# Swapping side chains in a nanobody against acyl carrier protein

One helical threonine on the target meets our nanobody in two ways, through packing and through a backbone hydrogen bond. That target is an acyl carrier protein from Pseudomonadota.

Target sequence: MDSAALKEKLIAVLGQIQADSGLECPPLTGATKPIENLPKFDSKVWPVATTILATETGATIPNDVNIFVDETTKLPRSIDEIAAFVCALLKKQSEKEAAAA

Starting nanobody: QVQLVESGGGLVRPGGSLRLSCAASGSTRSIVVMGWYRQAPGKQRELVARISRSGGTNYADSVKGRFTISRDNAKNAVYLQMNSLKPEDTAVYYCNAMVLADDLYEYWGQGTQVTVSS

The two are predicted to dock like this:
């Protein structure tokens, strides 16, 4: 799955979470940072969003990996950055599966 | 607030098939993901398959190509079609539902035994 397709799925997941929570959802673009720009998008919601995204993409996202915050810099990721991060995880998983076969 | 009831487990020979069902009742409108996990004796519970509200699916590597998860939104039910069963698939299978409302809730069924043995 390429980064553009993953970005579309991420945008859909974020929109659905806001709608299910009865919250407004601003227009979502690649520059949007969910933590900063979505109302009440806090640490209780991050695991839900991660699980839905993993289910939609077939990705395995380890429980200790935070897709919304770069833990090295402590900076929130934009939608583009999240999509690239998850795309890299999918590529790494694909390489590991090929090696084990 | 959500109750999950599994059915369809049993004893089957290697190469056989089983279809597990999980019916959700209660406050089901806020369910965002449903899935199946399994636990063999002496092992940790592991993901088998998940399905999202939109129909996206995710499978454990050990079951890809053999198991298919599906859902019936009208019945609030999920199904796991298990084909080409192997002895290593022997486990108690648990239905799981992830619910988002004001907070995150997870609900588990009581489990159904699947035994694959010659």
């Amino acid at each position: 799955m390429d980064s553009a397709a993953l970005k579309e799925k991420l945008i859909a997941v974020l929109g659905q979470i806001q709608a299910d929570s009865g919250l407004e959802c601003p227009p979502l673009t690649g520059a949007t940072k969910p933590i900063e720009n979505l109302p009440k998008f806090d640490s209780k919601v991050w695991p839900v969003a991660t699980t839905i995204l993993a289910t939609e993409t077939g990705a395995t996202i380890p429980n200790d990996v935070n897709i919304f915050v770069d833990e090295t810099t402590k900076l929130p990721r934009s939608i583009d950055e999240i999509a690239a991060f998850v795309c890299a995880l999918l590529k790494k998983q694909s390489e590991k599966e090929a090696a084990a076969a | 607030q959500v109750q999950l009831v599994e059915s369809g487990g049993g004893l089957v020979r290697p190469g056989g098939s089983l279809r597990l069902s999980c019916a959700a009742s209660g406050s089901t409108r806020s369910i965002v993901v449903m899935g199946w996990y399994r636990q063999a004796p002496g092992k940790q519970r592991e993901l088998v398959a998940r399905i999202s509200r939109s129909g996206g699916t995710n499978y454990a590597d050990s079951v890809k190509g053999r198991f298919t998860i599906s859902r019936d939104n009208a019945k609030n039910a999920v199904y796991l079609q298990m084909n080409s069963l192997k002895p290593e698939d022997t486990a108690v299978y648990y239905c799981n539902a992830m619910v988002l409302a004001d907070d995150l809730y997870e609900y588990w069924g009581q489990g159904t035994q699947v035994t694959v043995s010659s």

Every structure and every effect on binding here is computed by a prediction model, not measured. Numbering runs sequentially along each chain and follows no antibody scheme. Each round alters the parent, the best design so far, and only a variant that scores above it is carried forward.

## Round 1

Thr57, in the binder's CDR2, makes that backbone bond, to target Thr55. What does Thr57→Asn do?

The variant scores about level with the parent. Asn57 keeps the bond, presumably because it needs only main-chain atoms.

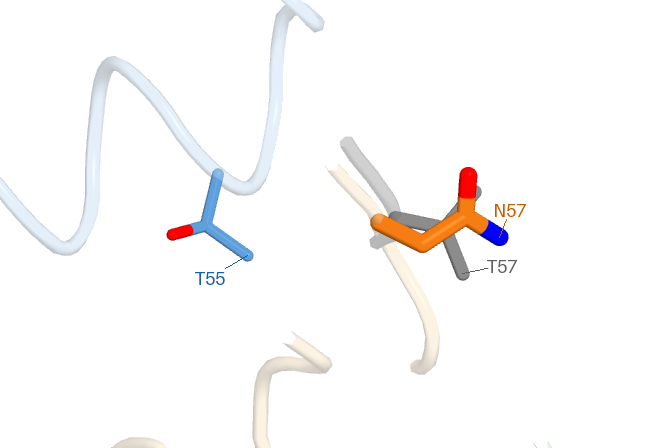
Thr57→Asn beside target Thr55, with the old side chain gray, the new one orange and the target blue. The close-ups each come from a single predicted structure, whose polar contacts are dashed; only those that persist from model to model count as bonds in the text.

## Round 2

In CDR3, Met98 rests against target Val48 and Thr51, and Leu100 against target Ile17 and Val48. How does this patch receive the rings of Met98→Tyr/Leu100→Phe?

The pair scores below the parent. Neither ring can be placed reliably. Crowding is plausible, though we cannot blame either swap alone.

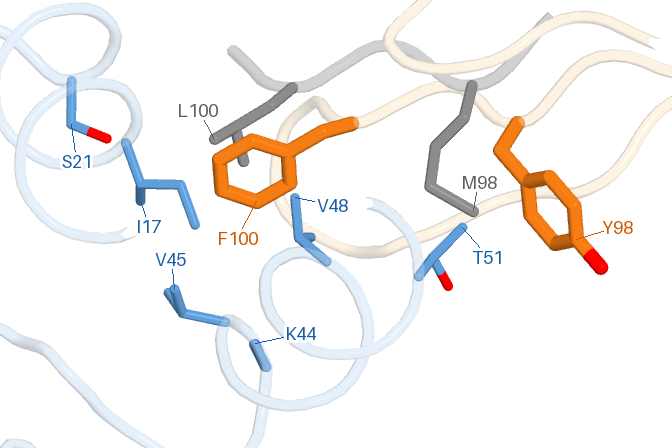
Met98→Tyr/Leu100→Phe near target Ile17, Val48 and Thr51.

## Round 3

Asn58 in CDR2 hydrogen-bonds to the backbone of target Ala54 and Ala59 and touches target Gly58. What would you expect from Asn58→Tyr?

It scores above the parent and takes its place. Tyr58 lies across target Gly58, Ala59 and Thr60 and hydrogen-bonds to that threonine. A broad ring with a polar tip seems to suit this loop well enough to repay the lost bonds.

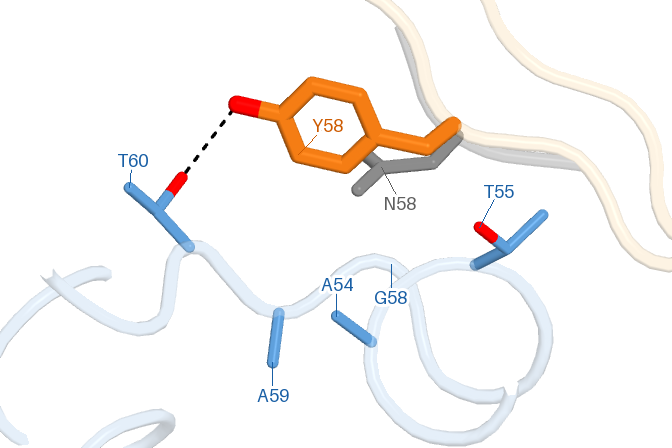
Asn58→Tyr with target Ala54, Gly58, Ala59 and Thr60.

## Round 4

Binder Thr57 still pairs with target Thr55 through the backbone. Does the charge introduced by Thr57→Asp matter?

Apparently so, since the variant scores below the parent. The bond survives, so contacts do not explain the drop. Similarly shaped asparagine is tolerated, which suggests a cost from the charge, perhaps because the target is acidic.

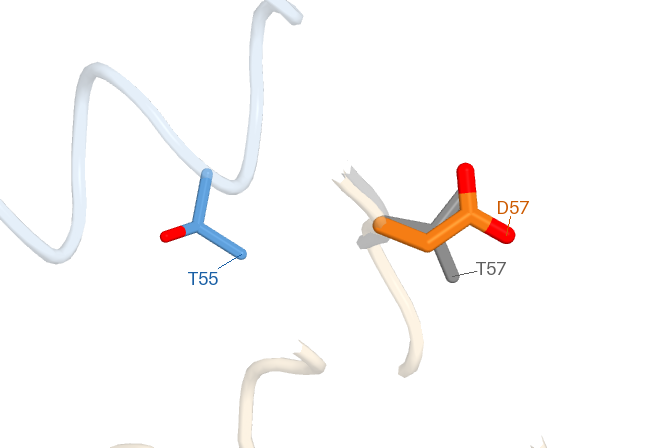
Thr57→Asp next to target Thr55.

## Round 5

Binder Tyr58 covers the target loop from Gly58 to Thr60. How does a flexible chain compare, in Tyr58→Met?

Methionine scores below the parent. It touches target Ala54, Ala59 and Thr60 but makes no hydrogen bond, so the ring, its hydroxyl or both are probably missed.

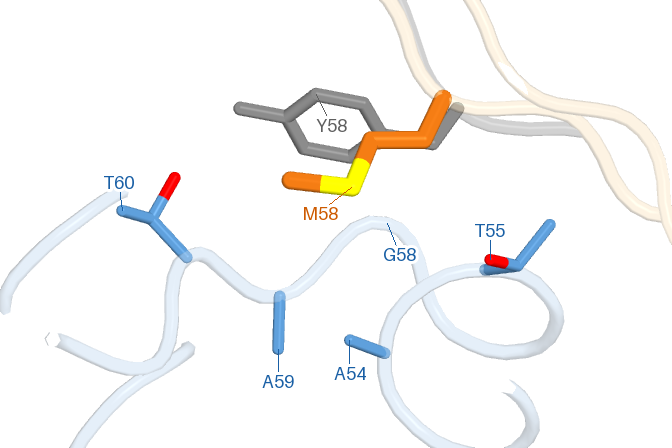
Tyr58→Met with target Ala54, Gly58, Ala59 and Thr60.

## Round 6

Val32 in CDR1 leans on target Ile52. What is one more carbon worth, in Val32→Ile?

The result is a score below the parent's. Ile32 meets the same partner and finds no other. Contacts leave the loss unexplained, although valine may already fill the available space.

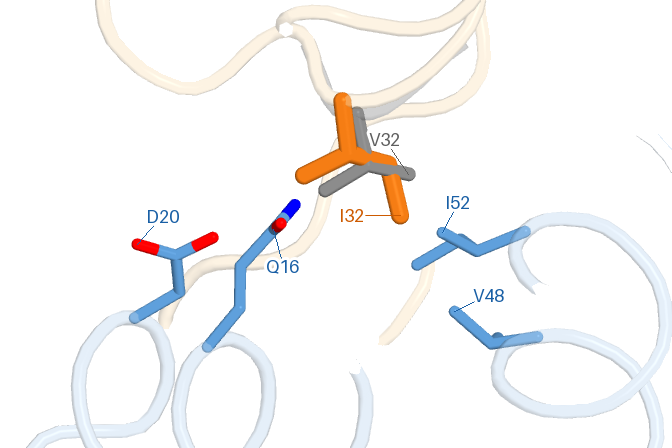
Val32→Ile near target Gln16, Asp20, Val48 and Ile52.

## Round 7

Gly56 in CDR2 only grazes target Thr55 and Glu56. What happens when Gly56→Glu gives it a side chain?

The design scores far below the parent, and the glutamate's placement is uncertain. The loop may need glycine's small size or backbone freedom, and repulsion from target Glu56 could add to the cost.

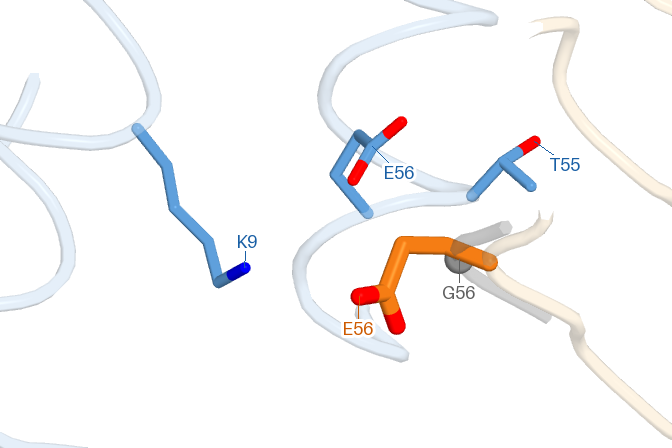
Gly56→Glu with target Lys9, Thr55 and Glu56.

## Round 8

Val33 in CDR1 contacts target Thr51 and Ile52, while Arg50 in CDR2 contacts that same threonine. Val33→Ile/Arg50→Lys preserves the chemical class of each, so where does it land?

It scores far below the parent, with neither new residue confidently positioned. Exact shape seems to matter in at least one place, but we cannot tell which.

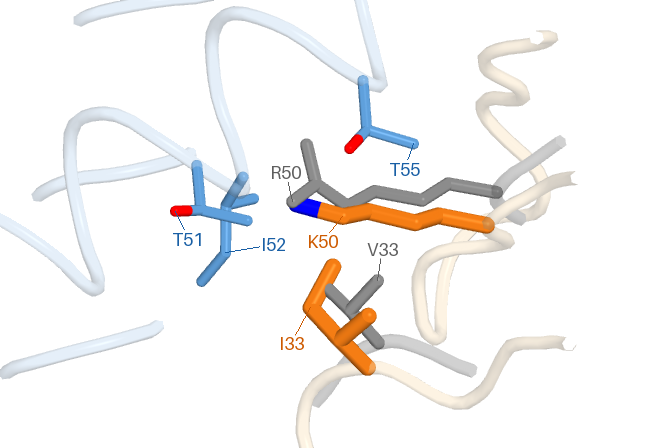
Val33→Ile/Arg50→Lys facing target Thr51, Ile52 and Thr55.

## Round 9

Back in CDR3, Met98 touches target Val48 and Thr51, and Leu100 touches target Ile17 and Val48. What about Met98→Leu/Leu100→Ile?

This pair scores above the parent, and both swaps are kept. Leu98 contacts target Thr51, while Ile100 retains leucine's partners and adds target Asp20 and Ser21. Binder Leu104 also gains target Lys44 and Val45, suggesting that the whole loop settles more snugly. This comparison cannot divide the credit.

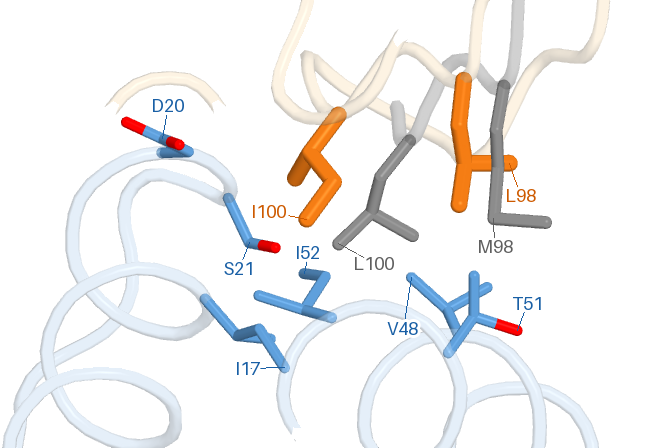
Met98→Leu/Leu100→Ile among target Ile17, Asp20, Ser21, Val48 and Thr51.

## Round 10

Leu104 in CDR3 now sits against target Lys44, Val45 and Val48. Does moving its branch point, through Leu104→Ile, make a difference?

Yes, the variant scores above the parent and succeeds it. Ile104 keeps the valines and leaves the lysine. Those contacts do not account for the gain, but its shape may fit the nonpolar surface better.

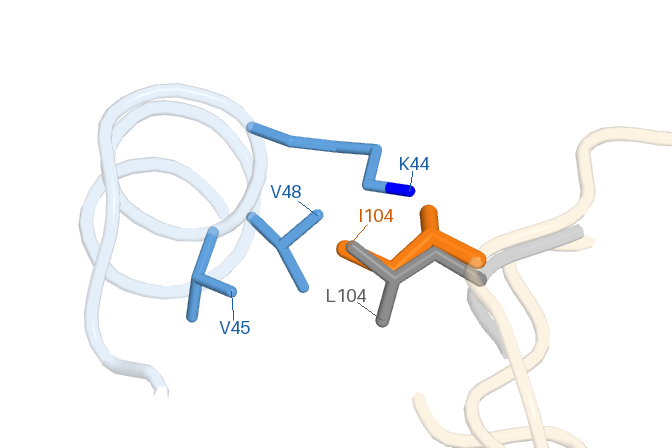
Leu104→Ile against target Lys44, Val45 and Val48.

## Round 11

Ser30 in CDR1 has no consistent partner on the target. What comes of the longer reach of Ser30→Arg?

The two designs score roughly alike, so serine stays. Arg30 hydrogen-bonds to the backbone of target Asp20, which perhaps only offsets the cost of restraining a flexible, well-hydrated side chain.

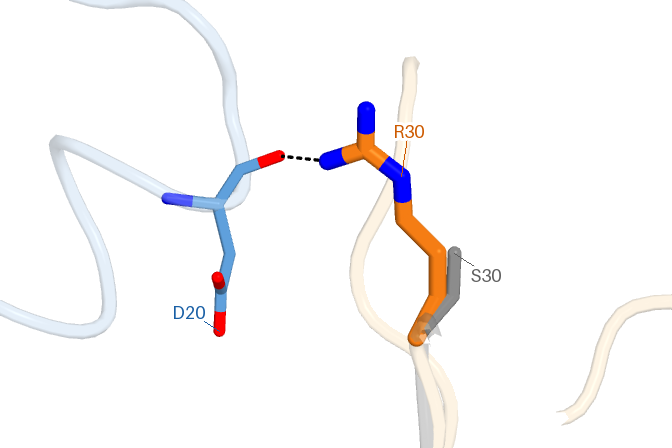
Ser30→Arg beside target Asp20.

## Round 12

Binder Gly56 brushes target Thr55 and Glu56, and binder Tyr58 lies along the adjoining target loop. How does a more hydrophobic CDR2 fare, with Gly56→Leu/Tyr58→Leu?

Its score falls far below the parent's, and the model cannot place either leucine with confidence. Both swaps may contribute, since earlier single replacements of this glycine and this tyrosine also lose ground.

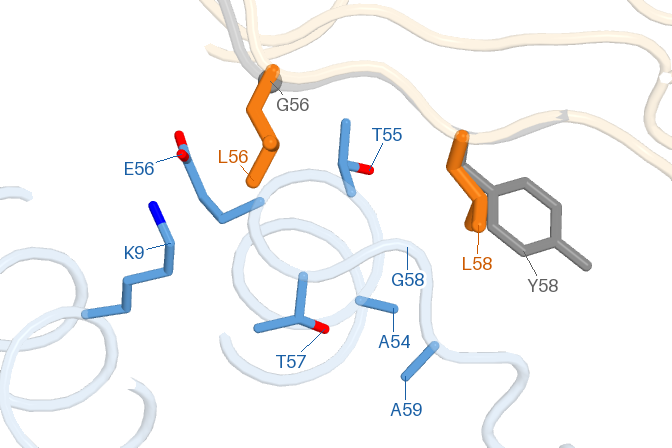
Gly56→Leu/Tyr58→Leu laid onto the parent's pose, near target Thr55, Glu56, Gly58 and Ala59.

## Round 13

Arg53 in CDR2 forms a salt bridge with target Asp20, and binder Ile104 contacts target Val45 and Val48. What if Arg53→Tyr/Ile104→Lys moves a positive charge from one loop to the other?

The variant scores far below the parent. Tyr53 touches target Gln16 and Ile52 in place of the bridge, and Lys104 finds no lasting partner. Binder Tyr105 picks up target Val48, but binder Thr57 loses its backbone bond and binder Asp103 its salt bridge to target Lys44. The interface appears to shift, and either swap could be responsible.

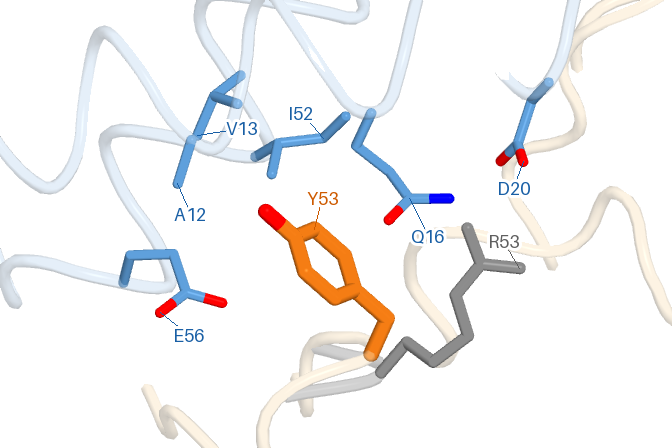
Arg53→Tyr with target Gln16, Asp20 and Ile52.

## Round 14

Ser54 in CDR2 hydrogen-bonds to target Glu56. How does the hydroxyl do on the end of a ring, in Ser54→Tyr?

Tyrosine scores far below the parent. It rests against target Gln16 and Glu56 without the hydrogen bond, probably because the ring carries the hydroxyl too far out.

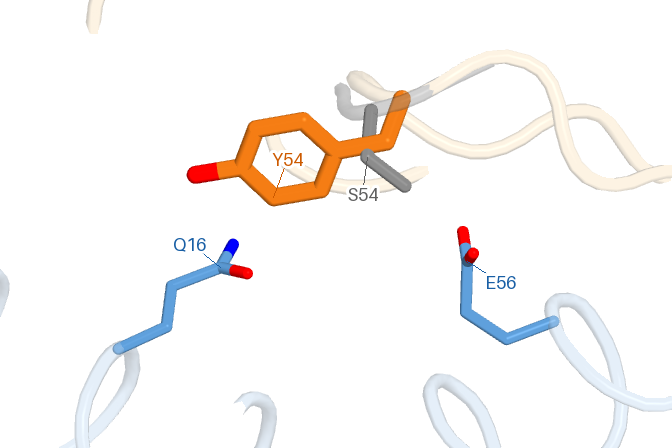
Ser54→Tyr beside target Gln16 and Glu56.

## Round 15

Binder Tyr58 spans target Gly58, Ala59 and Thr60. What follows when Tyr58→Gly removes the side chain?

The score drops below the parent's. Glycine merely skims target Thr55, supporting the idea that tyrosine contributes through its contacts with the loop.

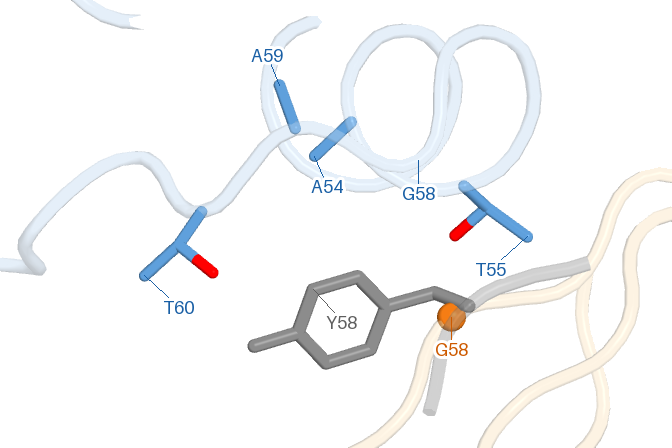
Tyr58→Gly with target Thr55, Gly58, Ala59 and Thr60.

## Round 16

Ile100 in CDR3 touches target Ile17, Asp20, Ser21 and Val48. What does restoring the original residue, Ile100→Leu, do?

It scores about even with the parent, and isoleucine stays. Leu100 keeps only target Ile17 and Asp20, so the other contacts seem dispensable. This points to Met98→Leu as the likelier source of the gain in round 9, although binder position 104 has changed since.

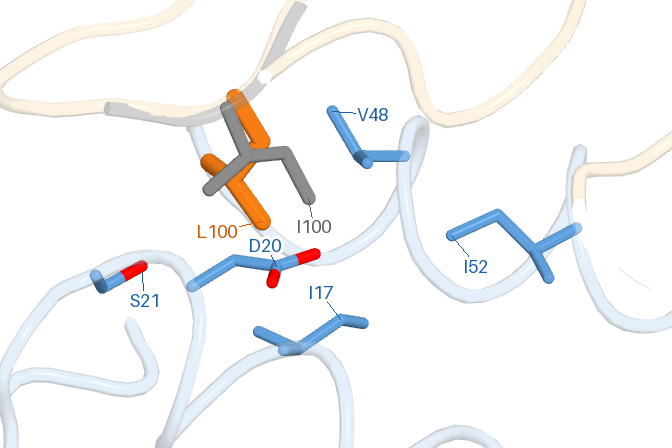
Ile100→Leu among target Ile17, Asp20, Ser21 and Val48.

## What does this target want from a binder?

The best design carries Asn58→Tyr/Met98→Leu/Leu100→Ile/Leu104→Ile. It scores far above the start, and its interface is predicted with confidence.

Final sequence: QVQLVESGGGLVRPGGSLRLSCAASGSTRSIVVMGWYRQAPGKQRELVARISRSGGTYYADSVKGRFTISRDNAKNAVYLQMNSLKPEDTAVYYCNALVIADDIYEYWGQGTQVTVSS

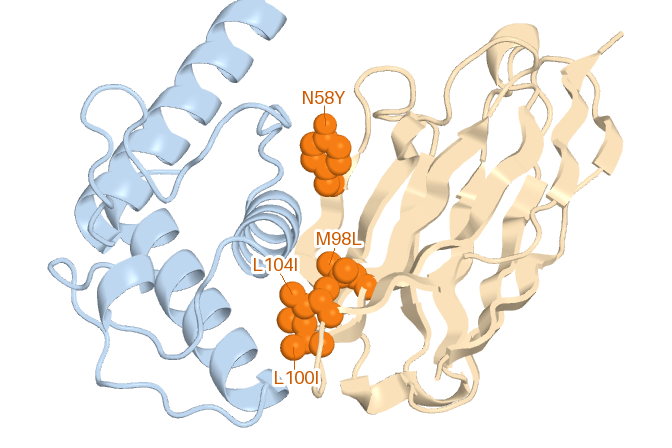
The whole final complex, with the target pale blue, the binder pale orange and the side chains that differ from the start as orange spheres.

In CDR3, the predictions favor branched aliphatic side chains facing target Ile17, Val45, Val48 and Thr51: leucine at 98, isoleucine or leucine at 100, and isoleucine at 104. Beside them, binder Asp103 pairs with target Lys44.

In CDR2, they favor Tyr58 to cover the target loop and bond to its Thr60, a short polar Ser54 for target Glu56, and glycine at binder position 56. Position 57 bonds through its backbone and accepts neutral threonine or asparagine. Arg53, with its bridge to target Asp20, looks worth keeping, as do binder Val33 and Arg50, though none is tested alone.

On the binder, the predictions argue against acids at 56 or 57, tyrosine at 54, isoleucine at 32, and aromatics at 98 and 100 together. They also caution against trusting a new contact by itself, since Arg30 adds a hydrogen bond with no clear gain in predicted binding.